# Reading a minibinder's interface with LoaP

A threonine sits on a short loop of LoaP, an antiterminator from Spirochaetales, offering hydrogen bonds through both its hydroxyl and its backbone. Near it are a tyrosine and strands rich in lysine and arginine. The starting minibinder meets this surface with two helices joined by an acidic loop.

Target sequence, possibly one domain of the protein: MNYYAVQVQTGNEEKIIDKAKKILQDRLDKQNFLFPKKSLKIRKSGLFKQELKPIFPGYFFIQVENIDTELYNTLKSIHGFYRFLKNNQEITPLTGKDLSILQHFLKFGQNISASQVYFDENDRICIVEGPLKGLEGLIIKVDKRKKRAKIKMDFANDSILIDLGFELIKGLE

Starting binder: QNERERRRREEERRERYIEKMIDFDKDFRKYLFELDDEDDEDEEEVWEEYERMRELFERIIRRQ

This is the structural model for those sequences.
């Protein structure tokens, strides 16, 4: 089984997945569509709400043995589909760093929650557990009020920014 | 012969179109990074403007 990245219009990832699933329902169920999200606390109208936001806006992923002609033509027929990576003439599975990044988030499930953190004596964020663990060197901004760490990483020859939530550890002994 | 070359040029044009649309989306995400966005109620207006700009940009590119 391989993982393939699909670039699409930002904001329309799930609609495109839903359309593809509707078209493909008569096939063998050998493909798994993946759209990883993160849970963030968002302030709306004076109230905090938990909302799910894409981890990789403009991308979704397919876990499948290979991208065959029917799967490719299905996606190509949907408005907002752009390309498979590397490109539509050379469709290759994710490998190396790109695969490691995707797998890092997928191990927390498709809806990941806030990391548990503390701040040391130099006011630096220290990750105890959660999605930020292992990504400390990529943090470019910490917003303590919103409890978010912004990560900059290279994915698919593109520089992307990801906000991940955190919570302070309570009851340290 | 010439049909192979015609298909290749057509595919190259489509790839350039896709690359421009992808770059547009990337620039929008950089714009969001630069905003000090404390109030999430403004996000809907930003997304609406982005969608309008994307449609306009797409029309400009397709006229090529």
């Amino acid at each position: 089984m391989n993982y393939y990245a699909v670039q699409v219009q930002t904001g329309n990832e799930e609609k495109i997945i839903d359309k593809a699933k509707k078209i493909l329902q008569d096939r063998l169920d050998k493909q798994n569509f993946l759209f990883p999200k993160k849970s963030l606390k968002i302030r709306k109208s004076g109230l905090f709400k938990q909302e799910l936001k894409p981890i990789f806006p403009g991308y979704f992923f397919i876990q499948v043995e290979n991208i065959d002609t029917e799967l490719y033509n299905t996606l190509k027929s949907i408005h907002g589909f752009y390309r498979f990576l590397k490109n539509n003439q050379e469709i290759t599975p994710l490998t190396g760093k790109d695969l490691s990044i995707l797998q890092h988030f997928l191990k927390f499930g498709q809806n990941i929650s806030a990391s548990q953190v503390y701040f040391d004596e130099n006011d630096r964020i220290c990750i105890v557990e959660g999605p930020l663990k292992g990504l400390e060197g990529l943090i470019i901004k910490v917003d303590k009020r919103k409890k978010r760490a912004k990560i900059k990483m290279d994915f698919a020859n593109d520089s992307i920014l990801i906000d991940l939530g955190f919570e302070l550890i309570k009851g340290l002994e | 012969q010439n049909e192979r070359e015609r298909r290749r040029r057509e595919e190259e044009r489509r790839e350039r179109y896709i690359e421009k649309m992808i770059d547009f989306d990337k620039d929008f995400r950089k714009y969001l990074f630069e905003l000090d966005d404390e109030d999430d109620e403004d996000e809907e207006e930003v997304w609406e403007e982005y969608e309008r700009m994307r449609e306009l940009f797409e029309r400009i590119i397709r006229r090529q």

Every structure here is a model, and every verdict on binding is a prediction from a computed interface score, not a measurement. Each mutant is built on the best binder so far, called the working design, and compared with it. Mutated residues always belong to the binder, and the partners they touch belong to the target.

## R29E/Y50T

Arg29, on the first helix, hydrogen-bonds to the target's Thr10, rests against Pro57 and forms a salt bridge with Asp158. Tyr50, on the second, only grazes Thr10.

The mutant scores below the starting design. Glu29 still bonds to Thr10 but gives up Pro57 and Asp158, and Thr50 has no steady partner. Reversing the charge near an aspartate is a plausible cost.

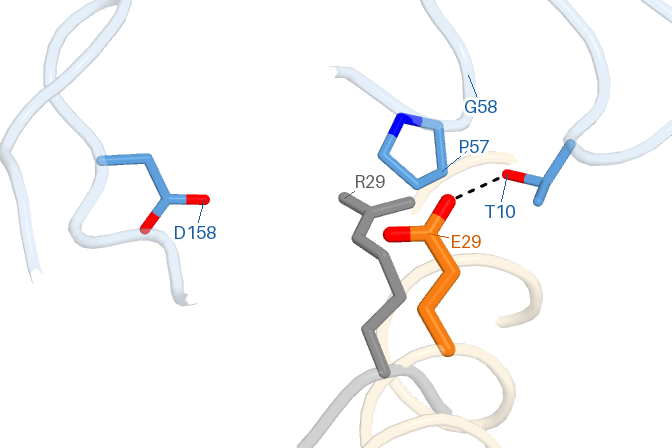
R29E with the target's Thr10, Pro57 and Asp158, showing the old side chain in gray, the new one in orange and target residues in blue. These views use one predicted model apiece and draw its polar contacts as dashes; the description keeps to bonds found in a majority of the models.

## D25Q/Y50R/R54Q

Asp25 hydrogen-bonds to the side chain and backbone of Thr10, which Tyr50 brushes. Arg54 lies against Gln9 and also bonds to the Thr10 backbone.

This combination scores far below the starting design. Gln25 adds a bond to the Val8 backbone, but Gln54 hardly reaches the loop and Arg50 makes no lasting contact. The binder's Arg29 also lets go of Thr10, so a looser hold on this loop may be responsible.

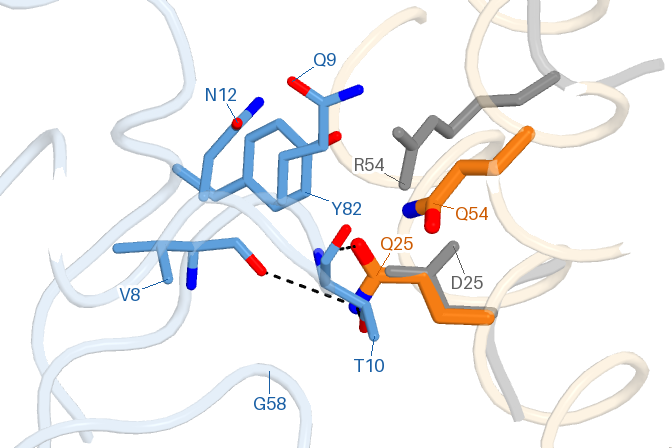
D25Q and R54Q beside the target's Val8, Gln9 and Thr10.

## F33R/D37P/E58P

Phe33 leans on the target's Lys150 and Leu161. Asp37 bonds through its backbone to Lys146, and Glu58 skims Gln9.

The result scores below the starting design. Pro37 preserves the backbone bond, while Arg33 keeps only Leu161 and Pro58 loses touch. Arginine may sit poorly near Lys150, and proline may disturb the second helix.

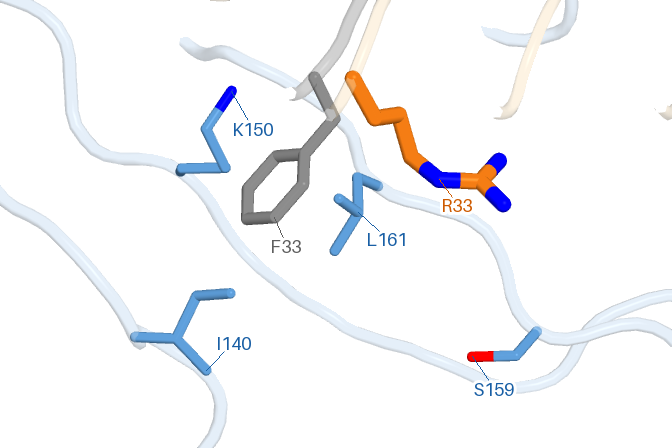
F33R with the target's Lys150 and Leu161.

## E15D/F33H

Glu15 hydrogen-bonds to the target's Gln89, and Phe33 offers a nonpolar ring to Lys150 and Leu161.

The pair scores above the starting design and becomes the working design. His33 stays against Leu161 while adding hydrogen bonds to its backbone and to Lys150. Asp15 only brushes Gln89, and the binder's Asp40 gains salt bridges with Lys146 and Arg148. A ring with polar atoms seems well suited to this partly polar patch, though neither mutation is tested alone.

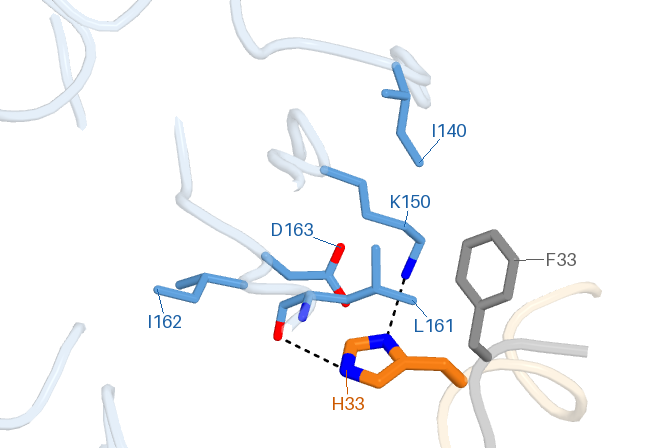
F33H among the target's Lys150, Leu161 and Asp163.

## I18N/D25E

Ile18 rests on the target's Tyr82, while Asp25 sits against Thr10 and bonds to its side chain and backbone.

Together these score below the working design. Asn18 stays on Tyr82 and adds a bond to its backbone, and Glu25 bonds to both Thr10 and Tyr82. The binder's Arg29 and Trp47 lose some packing around the Thr10 loop, but the contacts give no clear explanation.

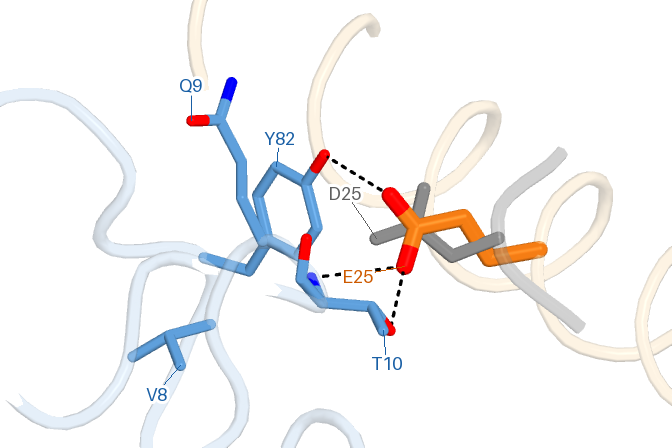
D25E with the target's Thr10 and Tyr82.

## I18N/D25Q/E38L

Ile18 and Asp25 again start from their contacts with Tyr82 and Thr10. Glu38, in the binder's loop, bonds through its backbone to the target's Arg145 and Lys146.

This mutant scores above the working design, and all three mutations carry forward. Asn18 bonds to the Tyr82 backbone, Gln25 to the backbones of Val8 and Thr10, and Leu38 keeps the Lys146 link. The binder's Lys30 also engages Asp158 and Ser159.

Asn18 appears in the previous mutant too, so the difference lies with Gln25, Leu38 or both. Glutamine's amide can donate hydrogen bonds as well as accept them, which may suit exposed backbone. It did not rescue D25Q/Y50R/R54Q, however.

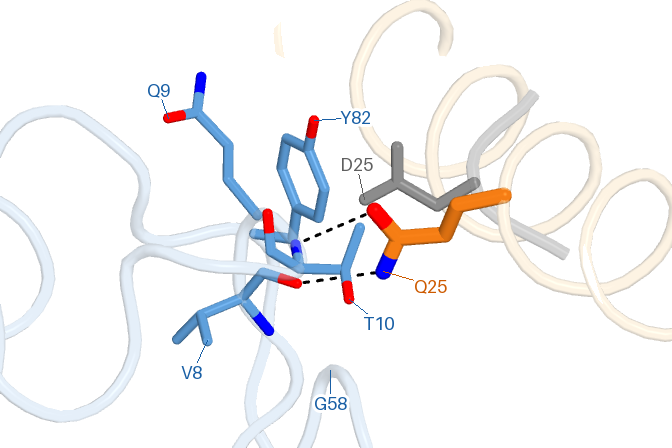
D25Q beside the target's Val8, Gln9 and Thr10.

## I22A/R29Y/E41R

Ile22 nestles among the target's Gln7, Tyr82 and Arg83. Arg29 holds Thr10 and Pro57, while Glu41 lies along Lys44 and bonds to the Ser45 backbone.

The score falls below the working design's, and the binder shifts position. Ala22 no longer reaches Gln7, Tyr29 merely grazes Leu161, and Arg41 makes a backbone bond to Lys150. Disturbing several separate anchors probably explains the move.

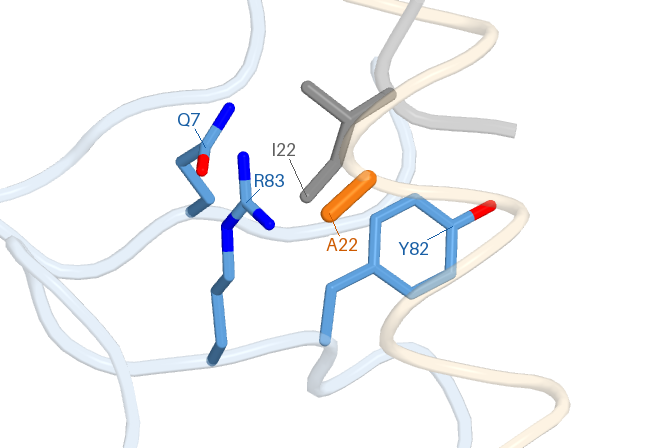
I22A with the target's Gln7, Tyr82 and Arg83.

## M21F/R29K/E58D

Met21 rests against the target's Tyr82, Arg29 spans Thr10 and Pro57, and Glu58 now hydrogen-bonds to Gln9 and His79.

The mutant scores far below the working design. The model cannot place it reliably on the target, so there are no new contacts to interpret.

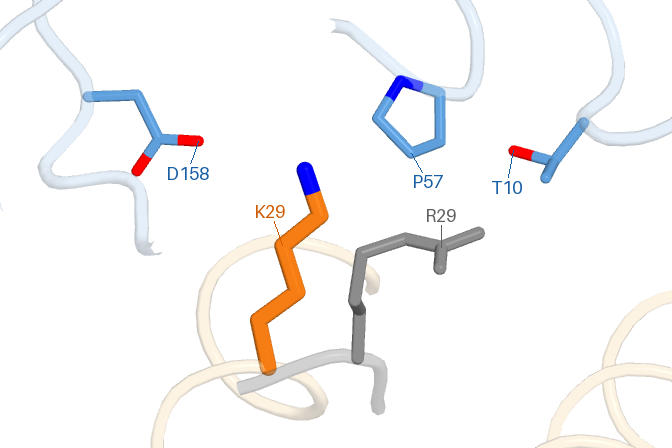
R29K with the target's Thr10, Pro57 and Asp158.

## R29K/E41A

Here the mutations fall on Arg29, partner of Thr10 and Pro57, and Glu41, partner of the target's Lys44 and Ser45.

These changes score far below the working design. Lys29 bonds to the Pro57 backbone but misses Thr10, and Ala41 only skims Arg43. Positive charge alone may not replace arginine's broad, flat tip, although the loss of Glu41 could matter as much.

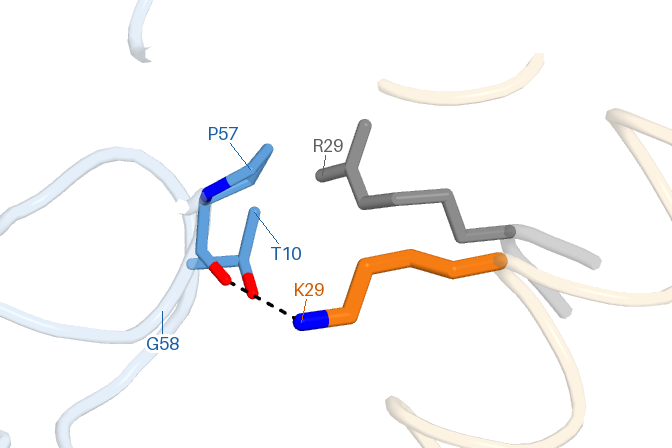
R29K near the target's Thr10, Pro57 and Gly58.

## E41W/R54A/E58G

All three positions are on the second helix. Glu41 meets the target's Lys44 and Ser45, Arg54 meets Gln9 and Thr10, and Glu58 meets Gln9 and His79.

The trio scores far below the working design, with a shifted pose. Trp41 and Ala54 make only glancing contact, and Gly58 has no steady partner. The helix has probably lost its hold at both ends.

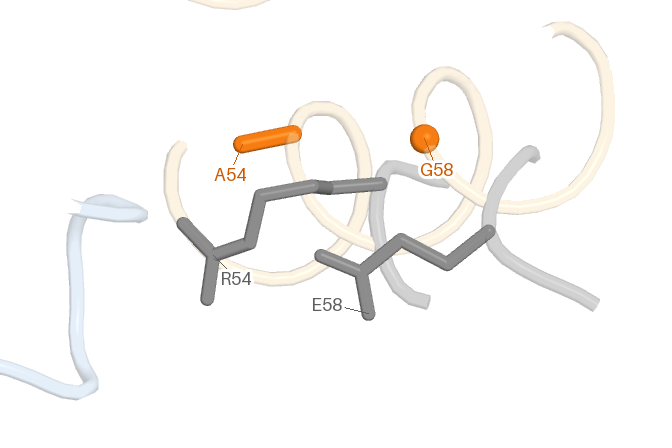
R54A and E58G, with the old binder laid onto the new pose and no target residue close enough to draw.

## R29E/D40E/E44L

Arg29 contacts Thr10 and Pro57. Asp40 touches the target's Ile42, bonds to the Arg43 backbone and pairs with Lys146 and Arg148. The binder's Glu44 pairs with the target's Lys44 and Lys53, though it is close to the like-charged Glu51.

This set scores below the working design. Glu29 keeps only Thr10, Glu40 retains its salt bridges but loses the backbone bond, and Leu44 finds no stable partner. Relief from Glu51 apparently does not make up for these losses.

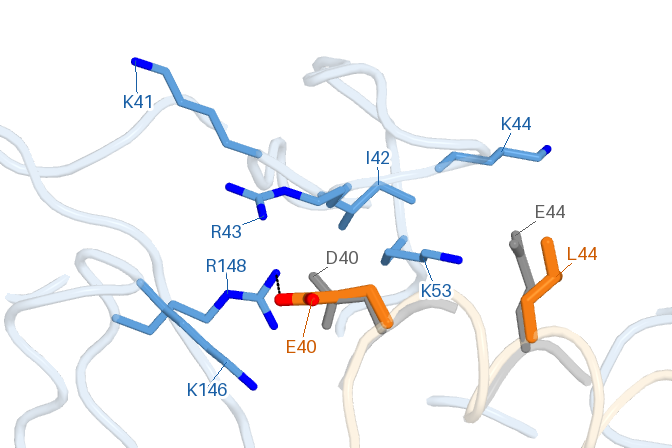
D40E and E44L among the target's Ile42, Arg43, Lys44, Lys53, Lys146 and Arg148.

## E41V/E44D

Glu41 contacts the target's Lys44 and Ser45, and Glu44 bridges to Lys44 and Lys53.

The double mutant lands far below the working design. Val41 makes no steady contact, and Asp44 scarcely reaches Lys44. Aspartate keeps the charge but may be too short here. Farther away, the binder's Arg29 loses its Thr10 bond.

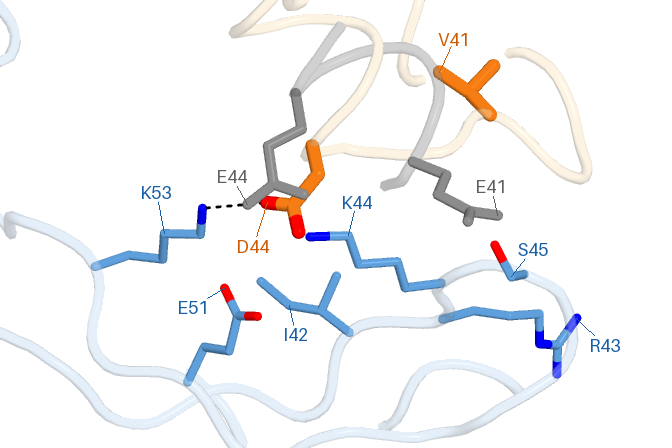
E44D and E41V with the target's Lys44, Ser45, Glu51 and Lys53.

## D36E/L38M

In the binder's loop, Asp36 forms a salt bridge with the target's Lys141, and Leu38 bonds through its backbone to Lys146.

Chemically mild as they are, these mutations score far below the working design. Met38 keeps the backbone bond, but Glu36 loses the salt bridge. The binder's His33, Arg54 and Glu58 also lose hydrogen bonds, suggesting that the loop helps seat both helices.

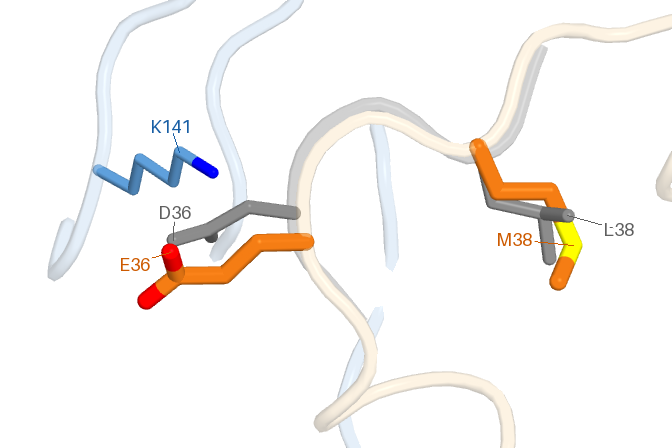
L38M and D36E with the target's Lys141.

## E41D/W47A/R54Q

Glu41 sits at the target's Lys44 and Ser45, Trp47 covers Thr10, and Arg54 holds Gln9 and the Thr10 backbone.

The mutant scores far below the working design. Asp41 reproduces the old contacts, but Ala47 loses touch and Gln54 bonds to Tyr82 instead. With the binder's Arg29 and Glu58 also losing bonds, the damage probably centers on the Thr10 loop.

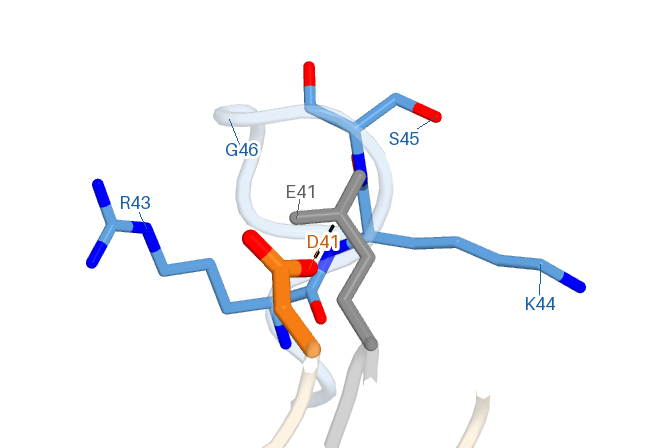
E41D beside the target's Arg43, Lys44 and Ser45.

## Q25E/R54E

Gln25 bonds to the backbones of the target's Val8 and Thr10. Arg54 rests on Gln9 and bonds to the Thr10 backbone.

With both changed, the binder scores below the working design. Glu25 bonds to the Thr10 side chain and Glu54 to Gln9, but their predecessors' backbone bonds are gone, plausibly because a carboxylate cannot donate to a carbonyl. The binder's His33 also loses its hydrogen bonds.

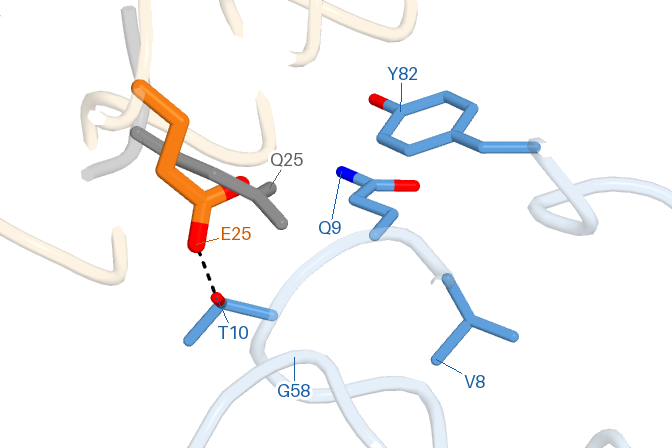
Q25E with the target's Val8, Gln9 and Thr10.

## R29Y/H33N/E41D

Arg29 contacts Thr10 and Pro57, His33 bonds to Lys150 and the Leu161 backbone, and Glu41 meets Lys44 and Ser45.

This combination scores below the working design. Tyr29 and Asn33 keep their packing, against Pro57 and Leu161 respectively, but lose the hydrogen bonds, and the binder's Lys30 releases Asp158 and Ser159. Asp41 again preserves its contacts, making the first helix the likelier source of the drop.

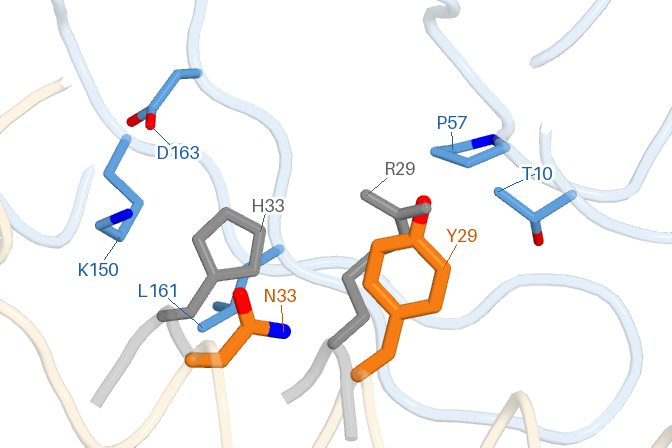
R29Y and H33N with the target's Thr10, Pro57, Lys150 and Leu161.

## E11D/D15A/D39F

These residues make only light contact: Glu11 with the target's Lys76, Asp15 with Asn88 and Gln89, and Asp39 with Lys146.

The mutant scores far below the working design. Asp11 gains a salt bridge with Lys76, Ala15 has no steady partner, and Phe39 still only brushes Lys146. The local contacts do not explain so large a drop, though the binder's Leu38 loses Lys146 and its Asp40 loses Ile42.

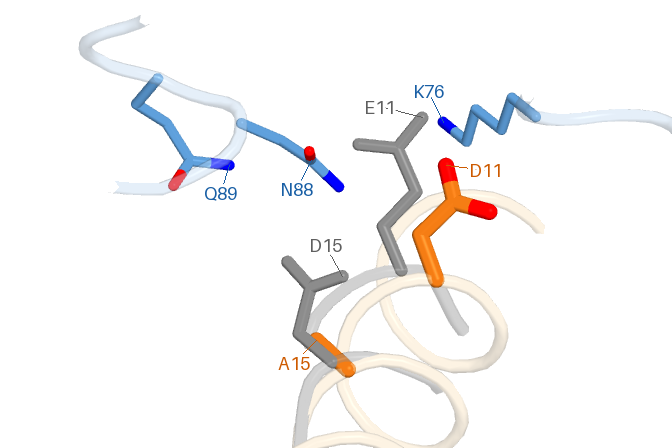
E11D and D15A with the target's Lys76, Asn88 and Gln89.

## What LoaP asks of a binder

The best design carries E15D/I18N/D25Q/F33H/E38L. It scores far above the start, and its interface is predicted with confidence.

Final binder: QNERERRRREEERRDRYNEKMIDFQKDFRKYLHELDDLDDEDEEEVWEEYERMRELFERIIRRQ

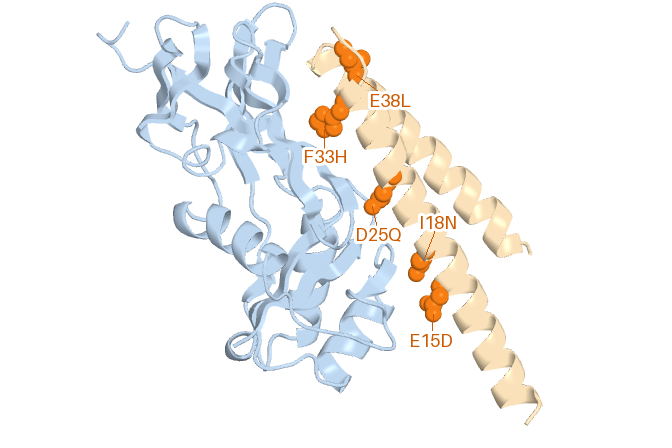
The final complex, with the target in pale blue, the binder in pale orange and side chains that differ from the start as orange spheres.

Because the mutations come in groups, the preference at any single position is an inference. The predictions favor surrounding the target's Thr10 loop with the binder's Gln25, Arg29, Trp47, Arg54 and Glu58, combining hydrogen bonds with broad side chains that cover it. Nearby, the target's Tyr82 suits nonpolar packing from Met21 and Ile22, with Asn18 bonding to its backbone.

Farther along the binder's first helix, the models favor Lys26 and Lys30 facing the target's Asp158, and a polar ring, His33, at Lys150 and Leu161. Acids at binder positions 36, 40, 41 and 44 complement the target's lysines and arginines, and their length can matter as well as their charge.

The predictions argue against replacing Arg29 or Arg54, shrinking Ile22 or Trp47, and putting nonpolar side chains at 41 or 44. They also counsel care in the binder's loop, where even conservative mutations accompany a large drop in predicted binding.